Designing a minibinder against a bacterial PilZ domain-containing protein

The binder covers a largely hydrophobic surface of this PilZ domain-containing protein, made up of an exposed strand edge, a patch of nonpolar side chains and the neighboring loops.

Target sequence: MPQRNDHRHFYRMMVNAEVKLMINDPEAARVLDGVCRDLSASGMAVEVDEPLEMGTLIRVRLESPDASVAPLDATAKVMRCSQENEDCYQLGLAFLELN

Starting binder, 94 residues: SAKIRLRIEYDPETGILNITLTVEVNGKVKRYKGEFNLKDPDVDKKEQKRHILWFLAQGKSVIEAVKEEDPGNEEAEEMLEEVKKLMKLVQKLQ

Folding the sequences together gives this model.
Amino acid sequence: MPQRNDHRHFYRMMVNAEVKLMINDPEAARVLDGVCRDLSASGMAVEVDEPLEMGTLIRVRLESPDASVAPLDATAKVMRCSQENEDCYQLGLAFLELN
Amino acid sequence: SAKIRLRIEYDPETGILNITLTVEVNGKVKRYKGEFNLKDPDVDKKEQKRHILWFLAQGKSVIEAVKEEDPGNEEAEEMLEEVKKLMKLVQKLQ
């Protein structure tokens, strides 16, 4: 039985925001588009259409639909990946840095 | 053809700001919620301000989409102005 380590009490957001996951392959510039469903100070839940391996390090950009408001950038680690259906995966990401 | 509800609640004792936007189109409901502790001493205030503004930008975009699909929706226009006012207030924090 794991201890609950959730420190998301700073803030919590339920959203449906566009997110870009930049997977570290600089020669192939691989970008995976997704939708952020839940965001806190410690991490986020993202829906994507392909899986990522546990422990993968990625850069994340949370898009802003308002030009006067900057997007949010993060570096994160994939902590869970579960398949919801054939083309839908739920990722749990833990932030290493959130800018 | 769309129903919008915007709720902004601030509790000065706890410092917790709750913002909820609910949109119903053709019986389908989407909710956007943001909860922010403005009195948390461990939070970087510049980062918190950026995050609140980012959340409000999401809400503004949703309301703008409703206005585009339903130009006569007076509630959407009023809520858009409320979100814009809150964004201005947040930009002036700290």

The binder's third strand pairs with the backbone of target Phe10, Arg12 and Met14. Its first helix lies across target Met13, Val15 and Leu72 and reaches the loop around target Pro65. All structures and outcomes here are a model's predictions, not measurements. Each candidate makes substitutions in the incumbent, the best binder so far, and they carry forward only if it takes the incumbent's place.

1. Lys33→Glu and Glu35→Tyr alter strand residues paired with target Met14 and Arg12, while Arg50→Ile replaces a hydrogen-bond donor to the backbone of target Asn99. The candidate ranks far worse. The model cannot place it reliably, so the cause is unresolved.

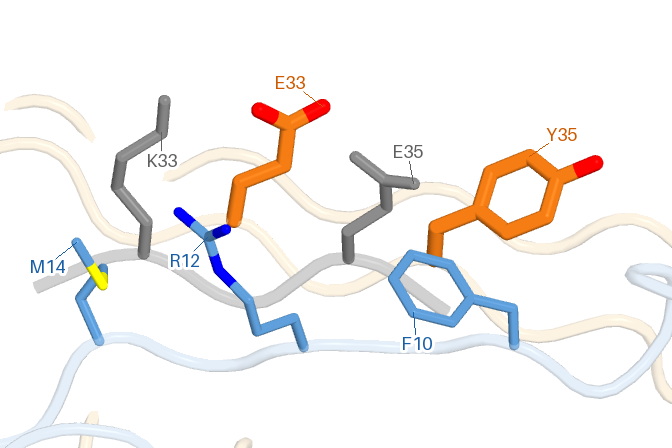
Lys33→Glu and Glu35→Tyr, with old side chains gray, new ones orange, and target Phe10, Arg12 and Met14 blue. Only one of the repeated predictions is pictured each time, with dashes for its possible hydrogen bonds; the description keeps to bonds found in a majority of the models.

2. Asn37→Asp changes a strand residue paired with target Phe10, and Gln48→Leu a first-helix residue with no steady target contact. The modelled interaction gets stronger, making this the incumbent. Asp37 keeps the backbone bond and also rests against target Phe10, while Leu48 meets target Tyr11. Binder His51 loses contact with target Leu98. Better covering of the two aromatic rings probably helps, though neither substitution is tested alone.

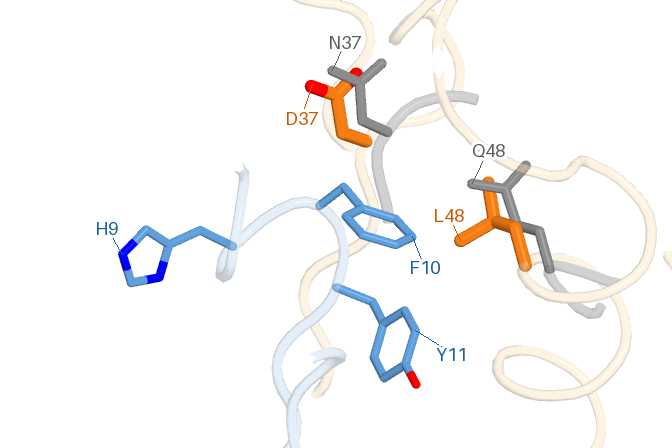
Asn37→Asp and Gln48→Leu beside target His9, Phe10 and Tyr11.

3. His51→Lys replaces a first-helix ring that hydrogen-bonds to target Tyr11 and touches target Met13 and Leu72. It comes with Gln58→Leu, beside target Pro65, and Gln91→Arg, at a second-helix site without steady contact. By the model, this candidate is much less likely to bind. No dependable structure results, but lysine may bring an unwelcome charge among nonpolar neighbors.

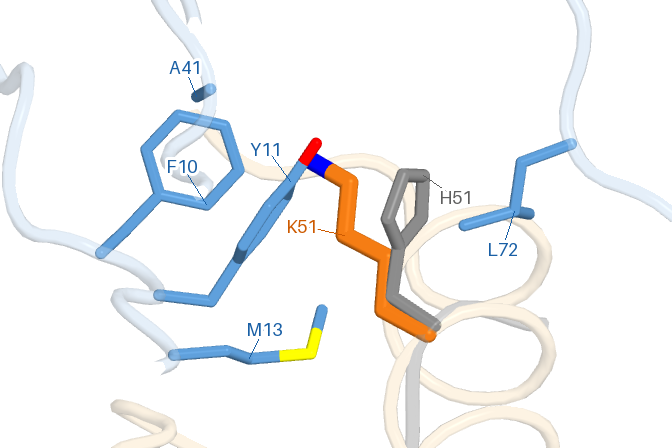
His51→Lys overlaid on the incumbent's pose, with target Tyr11, Met13 and Leu72.

4. Phe36→Arg removes a strand ring lying against target Tyr11 and Met13. In the first helix, Arg50→Leu alters a residue grazing target Leu72, and Phe55→Leu one covering target Met13 and Val15. The set is predicted to destabilize the complex greatly. Losing two rings around target Met13 while adding a charge is a plausible cause.

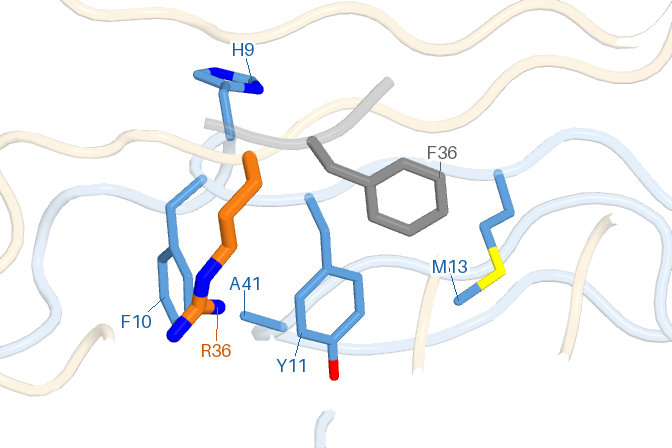
Phe36→Arg overlaid on the incumbent's pose, with target Tyr11 and Met13.

5. Gly34→Ser, Asp40→Asn and Glu47→Phe all affect marginal contacts: the strand glycine with target Arg12 and Met13, the loop aspartate with target Phe10, and the helix glutamate with target Leu98. The modelled interaction gets much weaker. Such light contacts do not explain the loss, although a side chain at position 34 might crowd the paired strands.

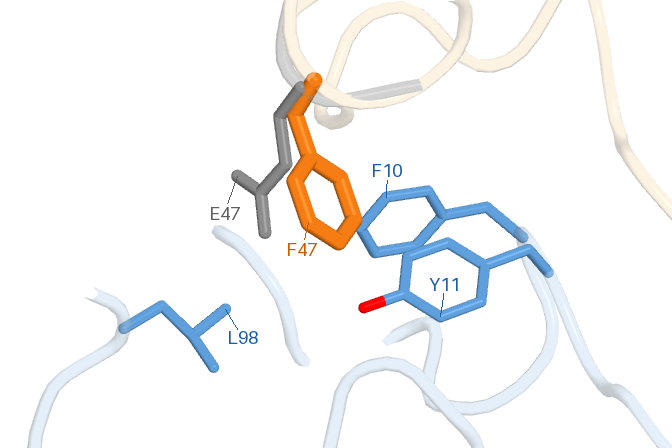
Glu47→Phe overlaid on the incumbent's pose, near target Phe10, Tyr11 and Leu98.

6. Tyr32→Ala trims a strand residue touching target Val15 and Asn16, and Asp37→Leu changes the partner of target Phe10. Trp54→Tyr replaces a helix residue seated among target Met13, Val15, Ala17, Leu39, Leu62, Ser64 and Leu72, with hydrogen bonds to the target backbone at Leu62 and Glu63. This combination ranks far worse. Tyrosine probably cannot fill the tryptophan's pocket, though the other substitutions may contribute.

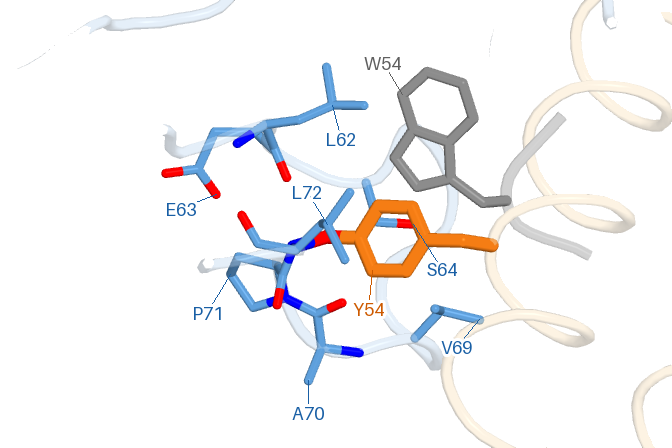
Trp54→Tyr among target Leu62, Glu63, Ser64 and Leu72.

7. Lys33→Tyr changes the residue that pairs with and leans on target Met14, and Phe55→Tyr adds a hydroxyl to the ring over target Met13 and Val15. Predicted binding is essentially unchanged, and the incumbent stays. Both tyrosines keep the earlier contacts, presumably because strand pairing uses the backbone and position 55 retains its ring.

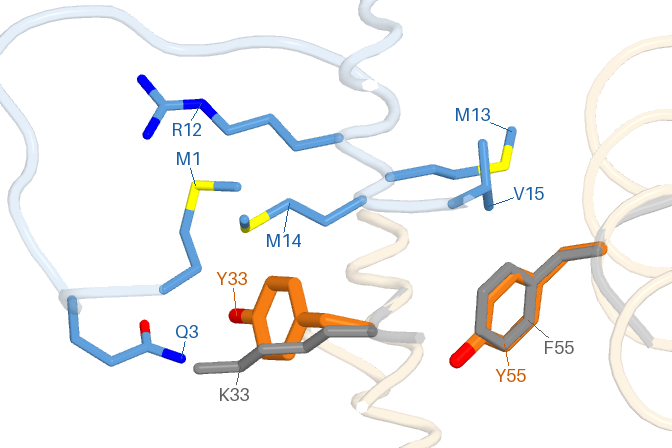
Lys33→Tyr and Phe55→Tyr with target Met13, Met14 and Val15.

8. Lys33→Tyr, opposite target Met14, now joins Ala57→Val and Ser61→Glu. Both original helix residues touch target Pro65, and the alanine also meets target Val69. Binding becomes far less likely, by the model. Since Tyr33 is tolerated in candidate 7, suspicion falls on the larger side chains facing the target loop.

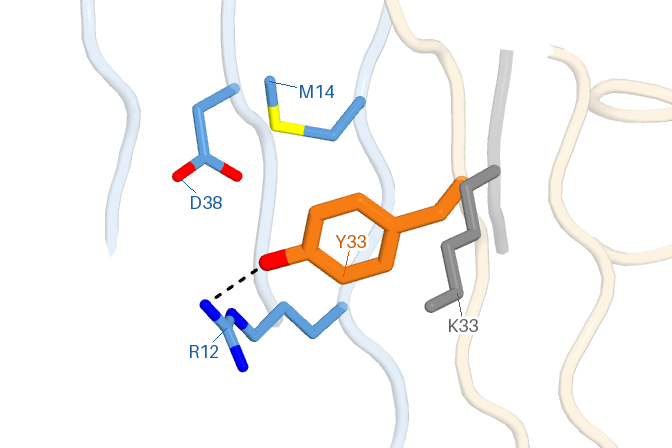
Lys33→Tyr near target Arg12, Met14 and Asp38.

9. Asp37→His and Val43→Tyr replace strand and loop residues that rest on target Phe10, while Ala57→Val enlarges the residue facing target Pro65 and Val69. A much weaker modelled interaction follows. Crowding at either site could be responsible; Val57 is shared with candidate 8 but never isolated.

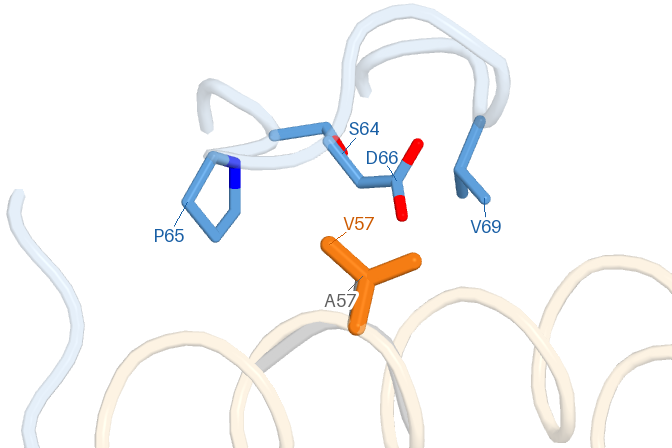
Ala57→Val overlaid on the incumbent's pose, beside target Pro65 and Val69.

10. Trp54→Val shrinks the side chain that reaches target Leu39, Leu62 and Leu72. Lys30→Glu in the third strand and Gln91→Ser in the second helix alter residues lacking steady contacts. The prediction is a greatly destabilized complex. Valine would probably leave the pocket largely empty, and its side chain cannot form hydrogen bonds.

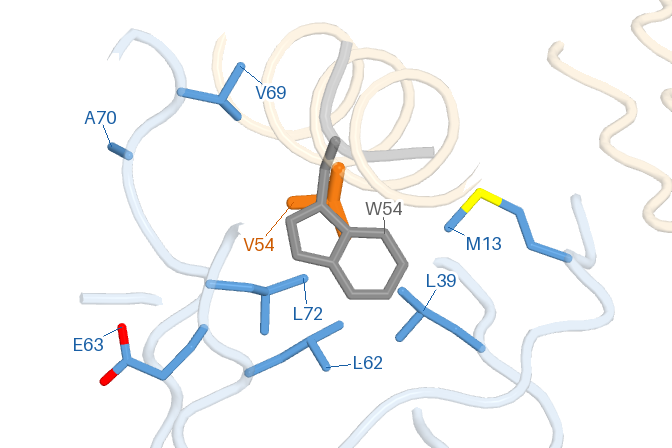
Trp54→Val among target Met13, Leu39, Leu62 and Leu72.

11. Lys33→Arg and Glu35→Asp preserve the charges opposite target Met14 and Arg12, and Phe36→Leu keeps a nonpolar residue against target Tyr11 and Met13. The candidate ranks far below the incumbent. Similar chemistry need not mean a similar fit: leucine lacks the flat ring, and aspartate generally suits strands poorly, either of which might matter here.

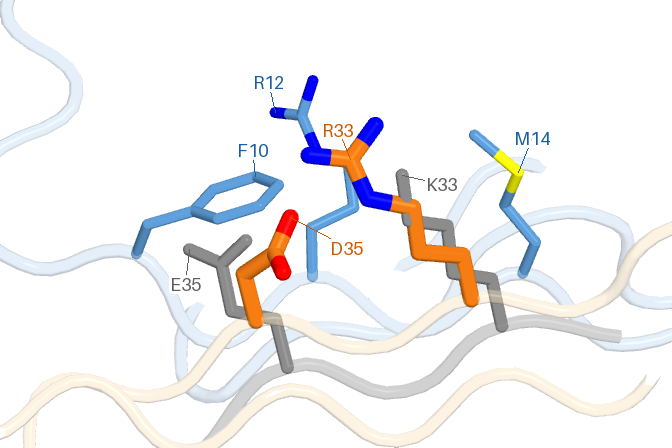
Lys33→Arg and Glu35→Asp opposite target Phe10, Arg12 and Met14.

12. Tyr32→Ile replaces the ring on target Val15 and Asn16, Leu48→Ala shortens the residue on target Tyr11, and Ala57→Tyr enlarges the one on target Pro65 and Val69. The model finds binding much less likely. Lost packing at the first two sites, crowding at the third, or both could account for it.

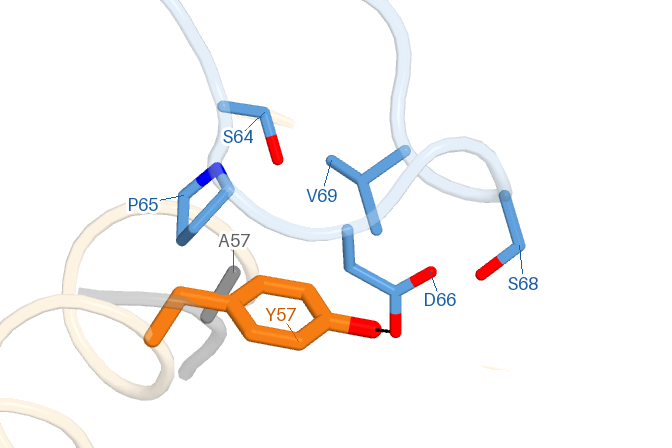
Ala57→Tyr beside target Pro65, Asp66 and Val69.

13. Gly34→Asp and Glu47→Tyr change residues that only brush the target, the first at Arg12 and Met13 and the second at Leu98. The modelled interaction weakens sharply. As in candidate 5, position 34 gains a side chain while position 47 becomes aromatic, so the two effects cannot be separated.

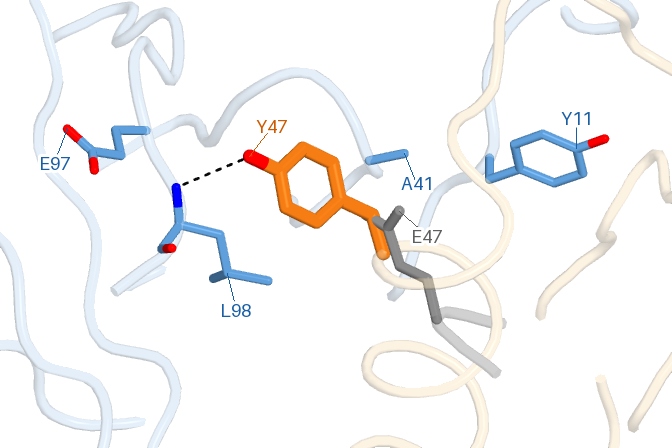
Glu47→Tyr near target Tyr11, Glu97 and Leu98.

14. Ile4→Val alters a first-strand residue without steady target contact, Glu47→Thr one skimming target Leu98, and His51→Lys the ring against target Tyr11, Met13 and Leu72. Together they are predicted to destabilize the complex severely. Lys51 is shared with candidate 3, which strengthens the inference that this site prefers histidine to a flexible cation.

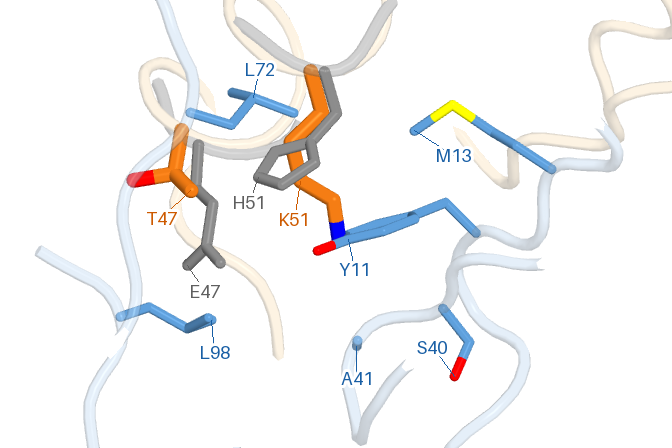
His51→Lys and Glu47→Thr overlaid on the incumbent's pose, with target Tyr11, Met13, Leu72 and Leu98.

15. Asp40→Pro changes the loop residue grazing target Phe10, Ser61→Gly removes a side chain resting on target Pro65, and Asp70→Glu alters a loop residue with no steady contact. This candidate ranks better and becomes the incumbent. Pro40 lies against target Phe10, while Gly61 scarcely reaches target Pro65. Binder Gln58 gains contact with target Ala17, but Trp54 and Ala57 lose target Ser64 and Pro65, respectively. Proline may stiffen the loop and offer the aromatic ring a nonpolar surface, though its share of the gain is unknown.

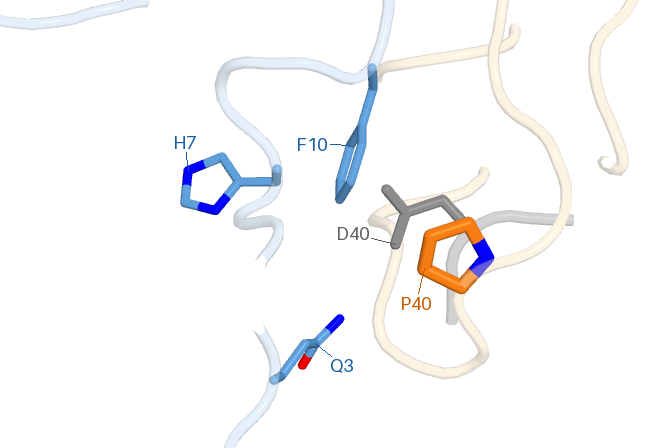
Asp40→Pro with target Gln3, His7 and Phe10.

16. Gln58→Leu replaces a residue that touches target Ala17 and Pro65 and hydrogen-bonds to the backbone of target Glu63. Glu75→Ala and Gln91→Arg change second-helix residues without steady contacts. By the model, the candidate is more likely to bind, and it takes over as incumbent. Leu58 covers target Val15 and Ala17, Arg91 hydrogen-bonds to the side chain and backbone of target Ser68, and Ala75 makes no steady contact. Binder Arg31 and Leu53 now reach target Asn16 and Val69, respectively, while Trp54 regains target Ser64 but loses its hydrogen bond to target Leu62. Added nonpolar packing and a new hold on the target loop may explain the gain. Leu58 and Arg91 also appear in candidate 3, further implicating Lys51 there, although the backgrounds differ.

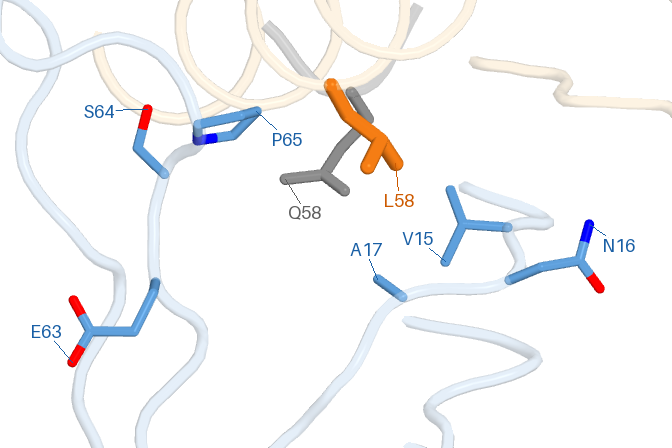
Gln58→Leu near target Val15, Ala17, Glu63 and Pro65.

Candidate 16 is the best design overall and ranks far better than the start, with a confidently predicted interface. It carries Asn37→Asp, Asp40→Pro, Gln48→Leu, Gln58→Leu, Ser61→Gly, Asp70→Glu, Glu75→Ala and Gln91→Arg.

Final sequence: SAKIRLRIEYDPETGILNITLTVEVNGKVKRYKGEFDLKPPDVDKKELKRHILWFLALGKGVIEAVKEEEPGNEAAEEMLEEVKKLMKLVRKLQ

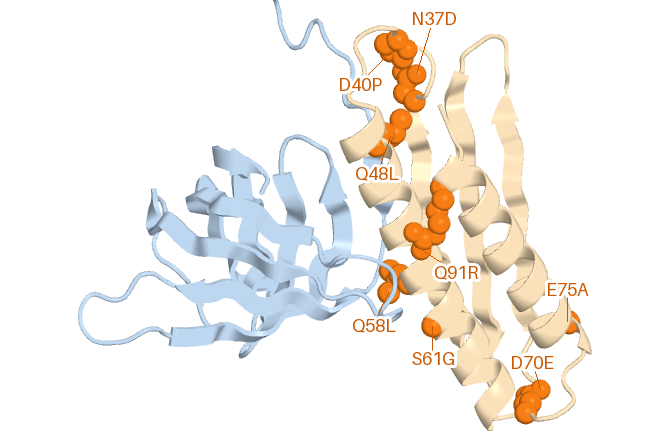
The final complex, with the target pale blue, the binder pale orange and side chains that differ from the start as orange spheres.

The predictions favor a binder that pairs its backbone at positions 33, 35 and 37 with the target strand and covers the adjoining hydrophobic patch. Binder Trp54 sits at the center, supported by Tyr32, Phe36, His51 and an aromatic ring at 55, where tyrosine appears acceptable. Around them, the favored design places nonpolar residues at 40, 43 and 48 near target Phe10 and Tyr11, and leucine at 58 over target Val15 and Ala17. Polar contacts complete the rim: binder Asp37 and Lys60 form salt bridges with target Arg8 and Asp66, and binder Arg91 reaches target Ser68.

The predictions also favor keeping positions 34, 57 and 61 small, and avoiding lysine at 51, an aromatic residue at 47, a smaller residue at 54, or loss of the rings at 32 and 36. Because every candidate combines substitutions, each of these preferences remains an inference.